Interviewer: The starting design is an antibody Fv against a putative phage associated protein from Brachyspira.

The target sequence is: MKYIAKEKTKRQKMLAKIHIGKKYLGLNEYDYRIFLKAATGKESTKYMSIDELKEVLNSMNSAGFNTSVHTHKSKYFYVSAYDTRYLSEKQVKYIKGLWWQNAKNPNEETLRAFIKRITAKNSLSECGQKEANILITALQEIKK

The starting Fv is: VH: EVQLQQSGAELVRPGALVKLSCKASGFSVTDGEIHWVKQRPEQGLELIGWIAVFDDVTIYDPKFQDKASITADTSSNTAYLQLSSLTSEDTAVYYCARIYGAYFDYWGQGTTLTVSS VL: DIKMTQSPSSMSASLGESVTITCKASRDIGNLLSWYQQKPWKSPKTLIYYADRLADGVPSRFSGSGSGQDYSLTISSLESDDTATYYCLQLGDSIGTFGSGTKLELK

In silico complex, binder last:
Amino acid sequence: MKYIAKEKTKRQKMLAKIHIGKKYLGLNEYDYRIFLKAATGKESTKYMSIDELKEVLNSMNSAGFNTSVHTHKSKYFYVSAYDTRYLSEKQVKYIKGLWWQNAKNPNEETLRAFIKRITAKNSLSECGQKEANILITALQEIKK
Amino acid sequence: EVQLQQSGAELVRPGALVKLSCKASGFSVTDGEIHWVKQRPEQGLELIGWIAVFDDVTIYDPKFQDKASITADTSSNTAYLQLSSLTSEDTAVYYCARIYGAYFDYWGQGTTLTVSS
Amino acid sequence: DIKMTQSPSSMSASLGESVTITCKASRDIGNLLSWYQQKPWKSPKTLIYYADRLADGVPSRFSGSGSGQDYSLTISSLESDDTATYYCLQLGDSIGTFGSGTKLELK
Repeated sequence: MKYIAKEKTKRQKMLAKIHIGKKYLGLNEYDYRIFLKAATGKESTKYMSIDELKEVLNSMNSAGFNTSVHTHKSKYFYVSAYDTRYLSEKQVKYIKGLWWQNAKNPNEETLRAFIKRITAKNSLSECGQKEANILITALQEIKK
Repeated sequence: EVQLQQSGAELVRPGALVKLSCKASGFSVTDGEIHWVKQRPEQGLELIGWIAVFDDVTIYDPKFQDKASITADTSSNTAYLQLSSLTSEDTAVYYCARIYGAYFDYWGQGTTLTVSS
Repeated sequence: DIKMTQSPSSMSASLGESVTITCKASRDIGNLLSWYQQKPWKSPKTLIYYADRLADGVPSRFSGSGSGQDYSLTISSLESDDTATYYCLQLGDSIGTFGSGTKLELK
């Protein structure tokens, strides 16, 4: 009994952190399931191994849930409620789409670095219409 | 229409066990998180724990880990809070509430539990 | 475990005034802060989420601000219907924490 409860506690701590990341990234249920599938091939954490849960947390870190500065190529992008603080979903999709299309190593961490360099803002959540126009122009000018 | 309907008031003796229910309608109990909130008379709100049914996750505040058990039944679309070894400290109103996204968007009406010798 | 320090614990104000309620978290909660209004014998109602986003159907005289550890709710142009207890909630931890509440009464 205690051994089973101790193992569940470790797994439950990781799942709790994943659910904090879900809220931090503003993932609704649909986007969350897509995020999980993209990270592990599974739409639910129910039968994920500890290693698969670590992959979810690593993917959330790359999407901006952690302050860690790691760059690796992310296959997909997401539009979170946090991203749409001042910008429409369409604007955020377009900006992120251009980054994933044109950047050498597209992920949320490299996008935030680009945003800071071009606009002095720390993320899309701080960007208004003026910053969006600046970003779109700069993104369209990126050469292969 | 989205609604959380809670079971009726309970009057119980110390040492007893009680199971409170929270029936969801207008959405599946598998969507988002169902949280249980305790409010003692004339006091603030306190989270007990939550369940995310789709992910098979149940998390408790350490204060309630040996007091509370949170479950759900998808066939009846109902979440449950079980409280054991009741004392006068457990006398409170208990709410269930859903988080969908990043905040509580729907609340149950509350269930009053009175523990009296 | 994240502690929330909410102030003031109670206040009185006149119709048409502005009031501000504050919450301080013991560490950075990443704007995962929401504000709730609770009237006697009723369930809480969401006012603000993500620190500064207005929930649907909430009058624009309610506004939120803050980041990191420090957050505020401002109610401008107070109306009699605003008599209630207000709570902040952080969701930046495995278990959320409510502030202790602010009881607002209109003179």

How does it sit?

Designer: All structures and effects on binding here are computed by a model, not measured. HC and LC mark the binder's heavy and light chains, each numbered sequentially.

The Fv lies against a largely helical surface. In CDR-H1, HC D31 forms a salt bridge with target R33, and HC E33 forms one with target K23. In CDR-H2, HC D55 hydrogen-bonds to target H19, Y32, S44 and T45. CDR-H3 and the light chain gather around target K23.

Interviewer: What happens with HC W50->V / LC D52->W?

Designer: That candidate scores far below the start, which remains the template, the design we build on. HC W50 in CDR-H2 rests against target H19, and LC D52 in CDR-L2 pairs with target R85. The candidate has no reliably predicted pose, so the lost ring, the lost charge or both could be responsible.

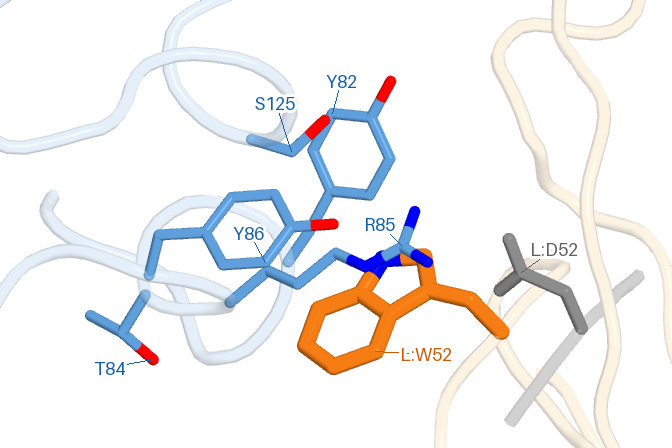
LC D52->W near target Y82, R85 and Y86, with the old side chain gray, the new one orange and target residues blue. Here and below, any dashes link polar atoms that lie close in one sampled model; a bond that most other predictions lack is treated as absent in the text.

Interviewer: And HC T58->S, in CDR-H2?

Designer: It scores about level, and the template stays. The pose shifts and the backbone hydrogen bond to target Q12 fades to a glancing contact, suggesting that this bond matters little.

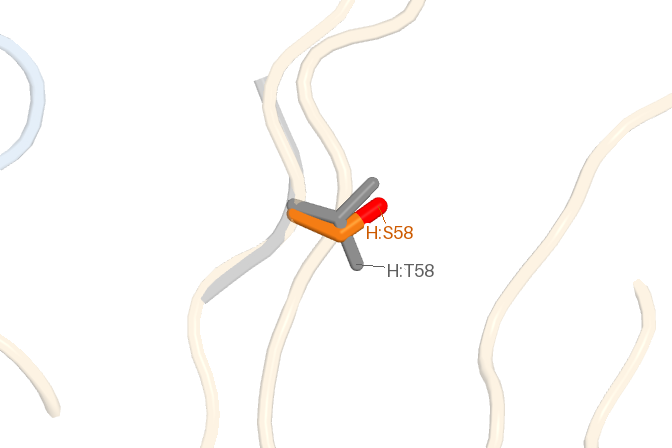
HC T58->S, with the old binder laid onto the new pose and no target residue near enough to draw.

Interviewer: How about LC Y50->W / LC G92->I?

Designer: Predicted affinity falls. In CDR-L2, tryptophan trades the tyrosine's hydrogen bond to the target K23 backbone for packing against target Y24 and G26. In CDR-L3, isoleucine meets target I20 and Y24, where glycine only grazed I20. The added packing may not repay the lost bond and a shifted pose, but the two changes cannot be separated.

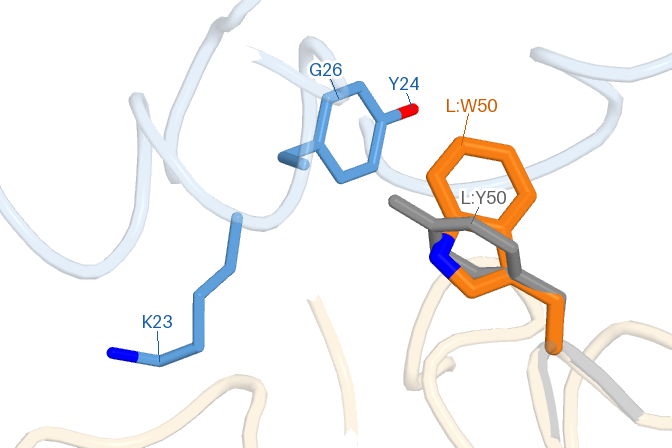
LC Y50->W near target K23, Y24 and G26, with the old binder laid onto the new pose.

Interviewer: What does HC E33->D / HC F54->Y do?

Designer: It is expected to be a weaker binder. In CDR-H2, tyrosine keeps the phenylalanine's contacts with target R33, E43 and S44. The shorter HC D33 pairs with target K22 and K23, but loses glutamate's hydrogen bond to target H19 and sits near the like charge of target E29. That makes aspartate the likelier cause, though it is not isolated.

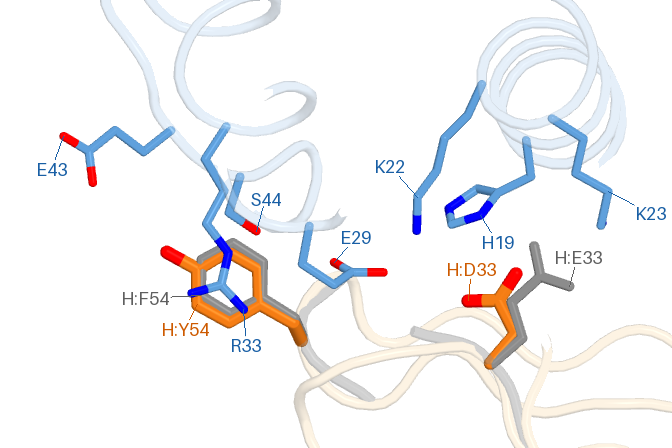
HC E33->D / HC F54->Y near target H19, K23, E29 and R33, with the old binder laid onto the new pose.

Interviewer: And HC F54->H?

Designer: Predicted affinity rises, and this becomes the template. In a shifted pose, histidine retains the packing against target R33 and S44 and the backbone bond to S44. It adds hydrogen bonds to target R33 and the backbone of target E43. This polar patch seems to suit a ring that can also hydrogen-bond.

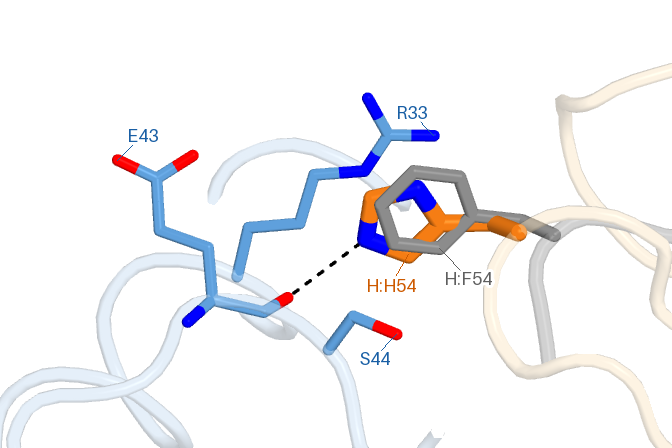
HC F54->H beside target R33, E43 and S44.

Interviewer: What about HC G101->S / LC Y50->K?

Designer: The pair scores above the template, and both are carried forward. In CDR-H3, serine rests against target N28, whereas glycine only brushed target K23. The flexible lysine bonds to the target backbone at Y24 instead of K23, and lies against Y24. HC Y100 also gains a backbone bond to target K22. Neither change can claim the gain alone.

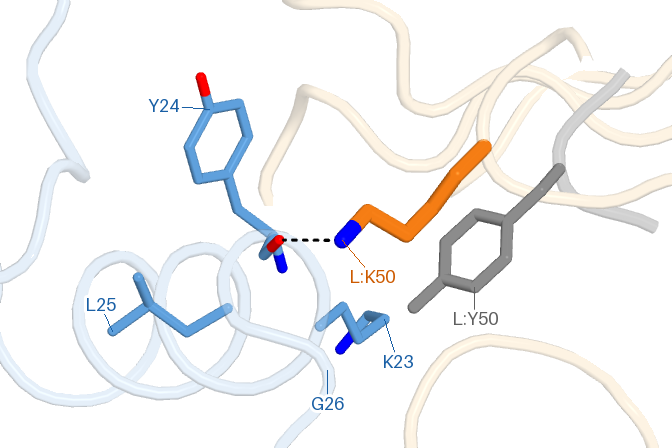
LC Y50->K beside target K23, Y24, L25 and G26.

Interviewer: How does HC D31->E / HC E33->K fare?

Designer: Predicted affinity falls sharply, and no dependable pose emerges. Both original acids pair with basic target residues. The first change keeps its charge, but the second puts a positive charge where target K23 had a negative partner, so repulsion is a plausible cause.

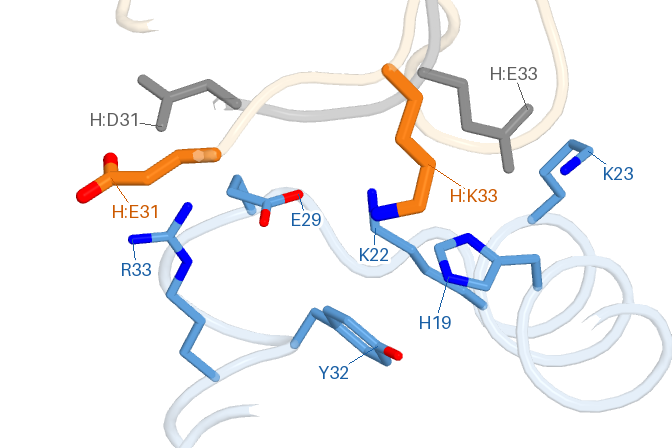
HC D31->E / HC E33->K laid onto the earlier pose, near target H19, K23, E29 and R33.

Interviewer: And HC S101->Q?

Designer: Predicted affinity is essentially unchanged, so serine stays. The longer glutamine still touches target N28 and reaches target G26, bonding to its backbone. Meanwhile HC Y100 loses its bond to target K22, so gain and loss may cancel.

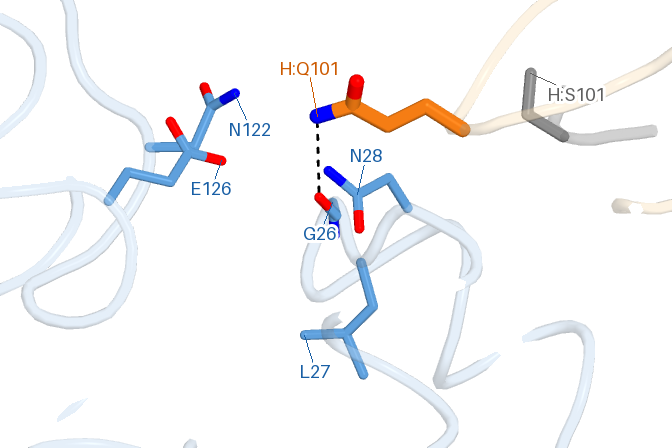
HC S101->Q near target G26, L27 and N28.

Interviewer: What comes of HC D31->P / HC T58->S?

Designer: It scores far below the template. Proline touches target E29 but cannot keep the salt bridge to target R33. HC T30 loses its backbone bond to that arginine, and HC H54 its bond to target E43, although HC D55 now pairs with the arginine. Serine keeps the bond to target Q12 and was neutral earlier, so I suspect the proline.

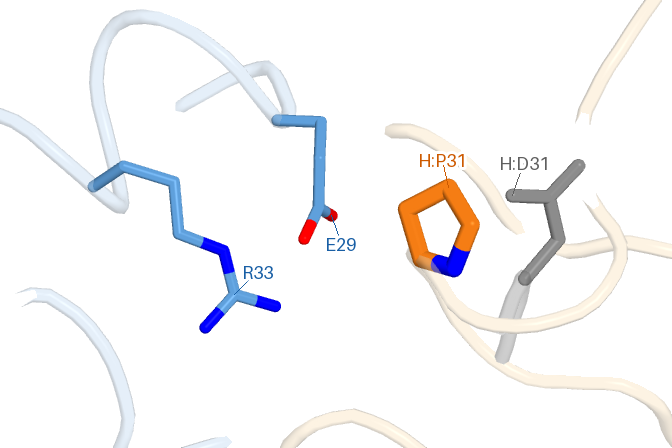
HC D31->P beside target E29 and R33.

Interviewer: What about HC D55->E?

Designer: This is expected to be a weaker binder. Glutamate keeps the hydrogen bonds to target Y32 and T45, loses those to target H19 and S44, and approaches the negative target E29. HC Y100 gains a backbone bond to that residue, apparently without compensating. Since the charge is the same, the site seems to need aspartate's shorter reach.

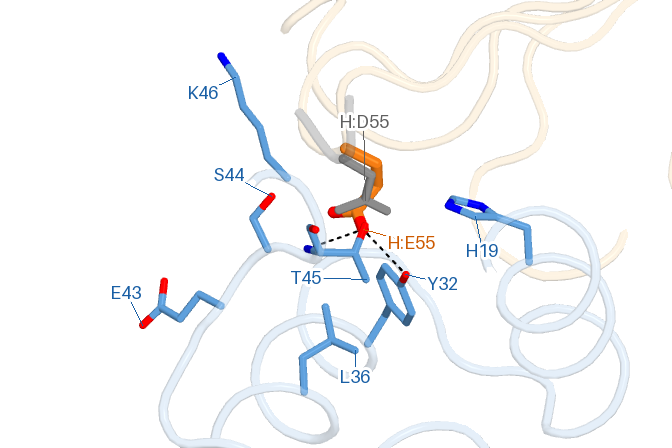
HC D55->E among target H19, Y32, S44 and T45.

Interviewer: And HC I59->F / LC G30->I?

Designer: This is expected to be a stronger binder, and it becomes the template. In CDR-H2, HC I59 touched target K8 and A16, and the broader phenylalanine also covers target Q12 and L15. In CDR-L1, LC I30 settles against target Y24 and F65, where glycine hardly reached Y24. Added nonpolar contact at either site or both may outweigh the backbone bonds lost by HC T58 and HC Y100.

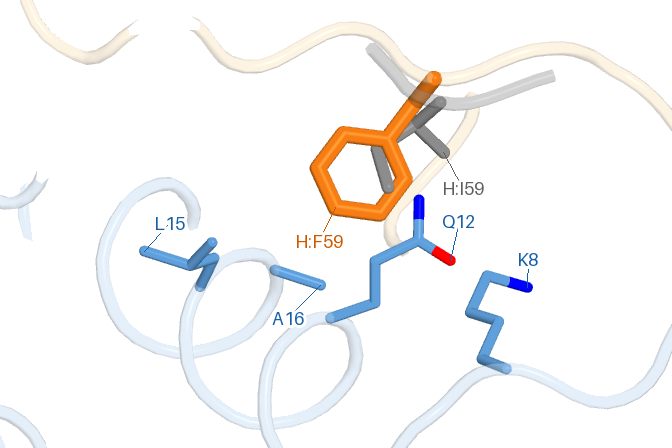
HC I59->F beside target K8, Q12, L15 and A16.

Interviewer: How does HC V57->A / HC Y100->P compare?

Designer: It scores about the same and is not kept. Alanine in CDR-H2 largely withdraws from target L15. Proline in CDR-H3 gives up the tyrosine's packing against target N28 and E29, and HC F59 leaves target K8. Backbone bonds to target K22 and Q12 return, perhaps balancing those losses.

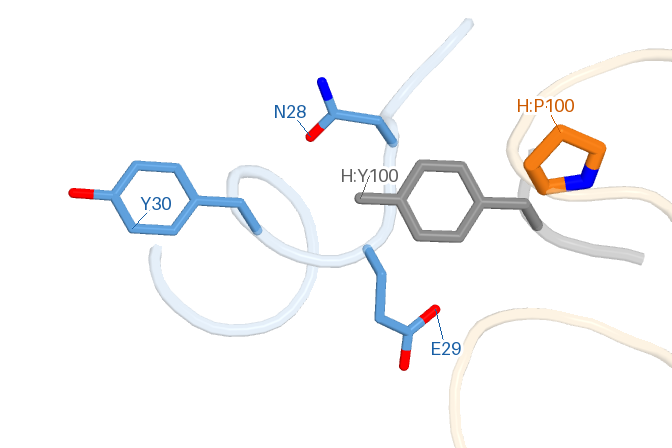
HC Y100->P near target N28, E29 and Y30.

Interviewer: What happens with HC H54->F / HC F59->I?

Designer: Predicted affinity falls. Restoring these starting residues removes the histidine's hydrogen bonds to target R33 and E43, and leaves HC I59 against only target Q12. This agrees with the earlier gain from histidine alone, but does not establish how much HC F59 contributes.

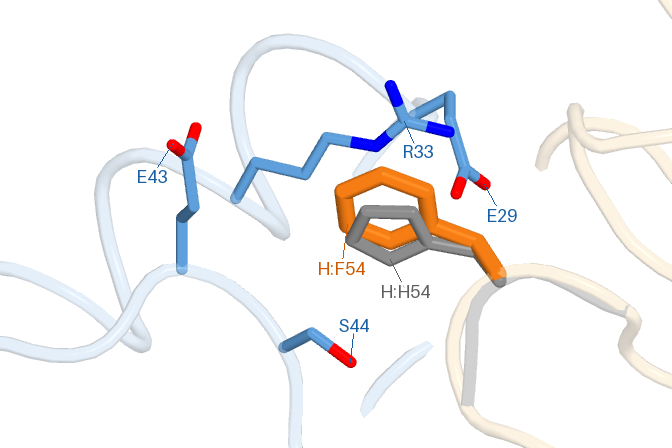
HC H54->F near target R33, E43 and S44, with the old binder laid onto the new pose.

Interviewer: And HC E33->H?

Designer: It scores far below the template, and the model cannot place it with confidence. Glutamate bonded to target H19 and paired with target K23, and a mostly neutral ring is probably a poor substitute. Here a single change shows how sensitive the position is, consistent with the pairs containing aspartate or lysine there.

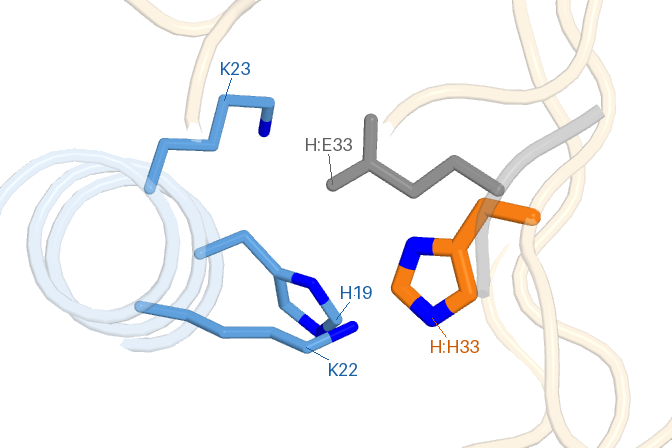
HC E33->H laid onto the earlier pose, near target H19, K22 and K23.

Interviewer: What about HC T30->V / LC G92->A?

Designer: Predicted affinity holds steady, and the template stays. HC T30 in CDR-H1 bonds to target R33 through its backbone, which valine does too. LC A92, like glycine, only skims target I20.

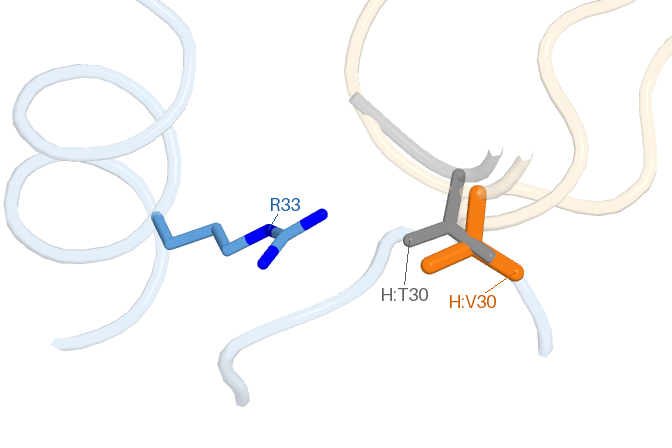
HC T30->V beside target R33.

Interviewer: How about HC H54->D / HC A102->Y?

Designer: That scores below the template. Aspartate gains a salt bridge to target R33, but gives up the ring's packing and its bond to target E43, and lies near the negative target E29. In CDR-H3, tyrosine contacts target L25 and G26, where alanine touched target K23. HC T30 also loses its bond to target R33. Either change could be responsible, and a new salt bridge evidently guarantees no gain.

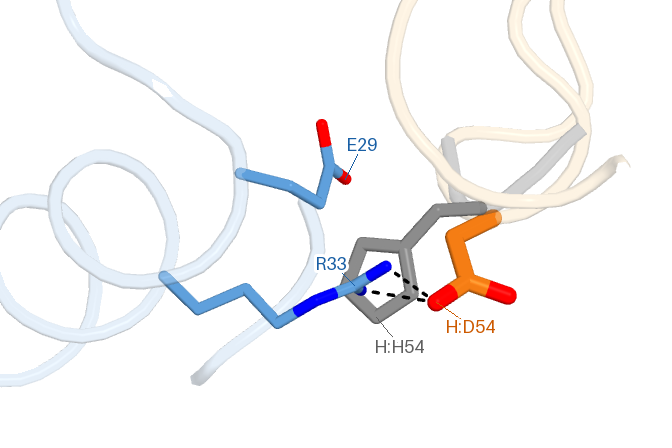
HC H54->D near target E29 and R33, with the old binder laid onto the new pose.

Interviewer: And LC L91->I, in CDR-L3?

Designer: It scores on a par with the template, so leucine stays. Both side chains lie against target K23, which seems to accept either nonpolar shape.

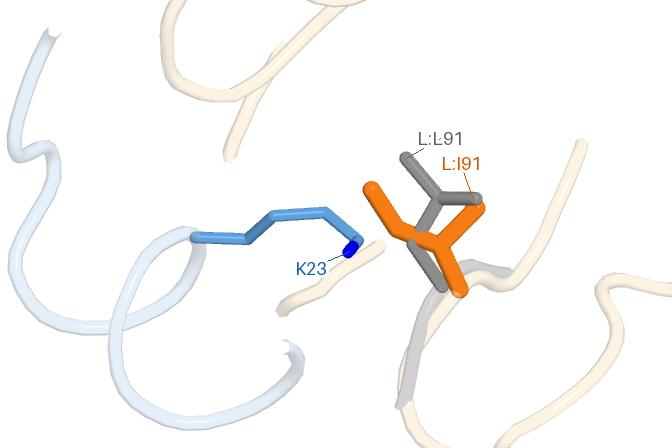
LC L91->I beside target K23, with the old binder laid onto the new pose.

Interviewer: Which design comes out best overall?

Designer: The one carrying HC F54->H / HC I59->F / HC G101->S / LC G30->I / LC Y50->K. It scores far above the start, and its interface is confidently predicted.

Its sequence is: VH: EVQLQQSGAELVRPGALVKLSCKASGFSVTDGEIHWVKQRPEQGLELIGWIAVHDDVTFYDPKFQDKASITADTSSNTAYLQLSSLTSEDTAVYYCARIYSAYFDYWGQGTTLTVSS VL: DIKMTQSPSSMSASLGESVTITCKASRDIINLLSWYQQKPWKSPKTLIYKADRLADGVPSRFSGSGSGQDYSLTISSLESDDTATYYCLQLGDSIGTFGSGTKLELK

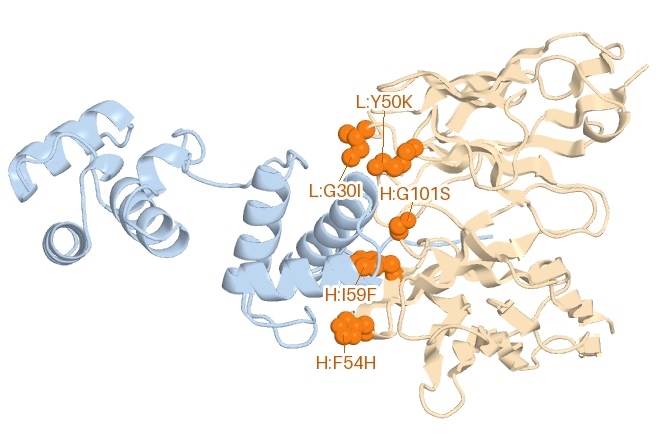
The whole final complex, with the target pale blue, the binder pale orange and side chains that differ from the start as orange spheres.

Interviewer: So what does this target want from a binder?

Designer: The predictions favor a polar core with acids of particular lengths: glutamate at HC 33 for target H19 and K23, and aspartate at HC 55 for target H19, Y32, S44 and T45. Around target R33, they favor a hydrogen-bonding histidine at HC 54 and probably aspartate at HC 31.

Around that core, they favor nonpolar coverage from HC F59 along the target helix bearing Q12, L15 and A16, together with LC I30 against target Y24 and F65. They also favor the small polar HC S101 beside target N28, together with LC K50 bonding to the target backbone. Each of these gains belongs to a pair.

They argue against replacing or resizing the core acids, bringing more negative charge near target E29, and trading hydrogen bonds for bulk. The aromatic HC W50 and acidic LC D52 are best retained, since replacing them together carries a large predicted cost. HC 30, 57, 58 and 100 and LC 91 can tolerate the changes seen here, but show no predicted gain from them.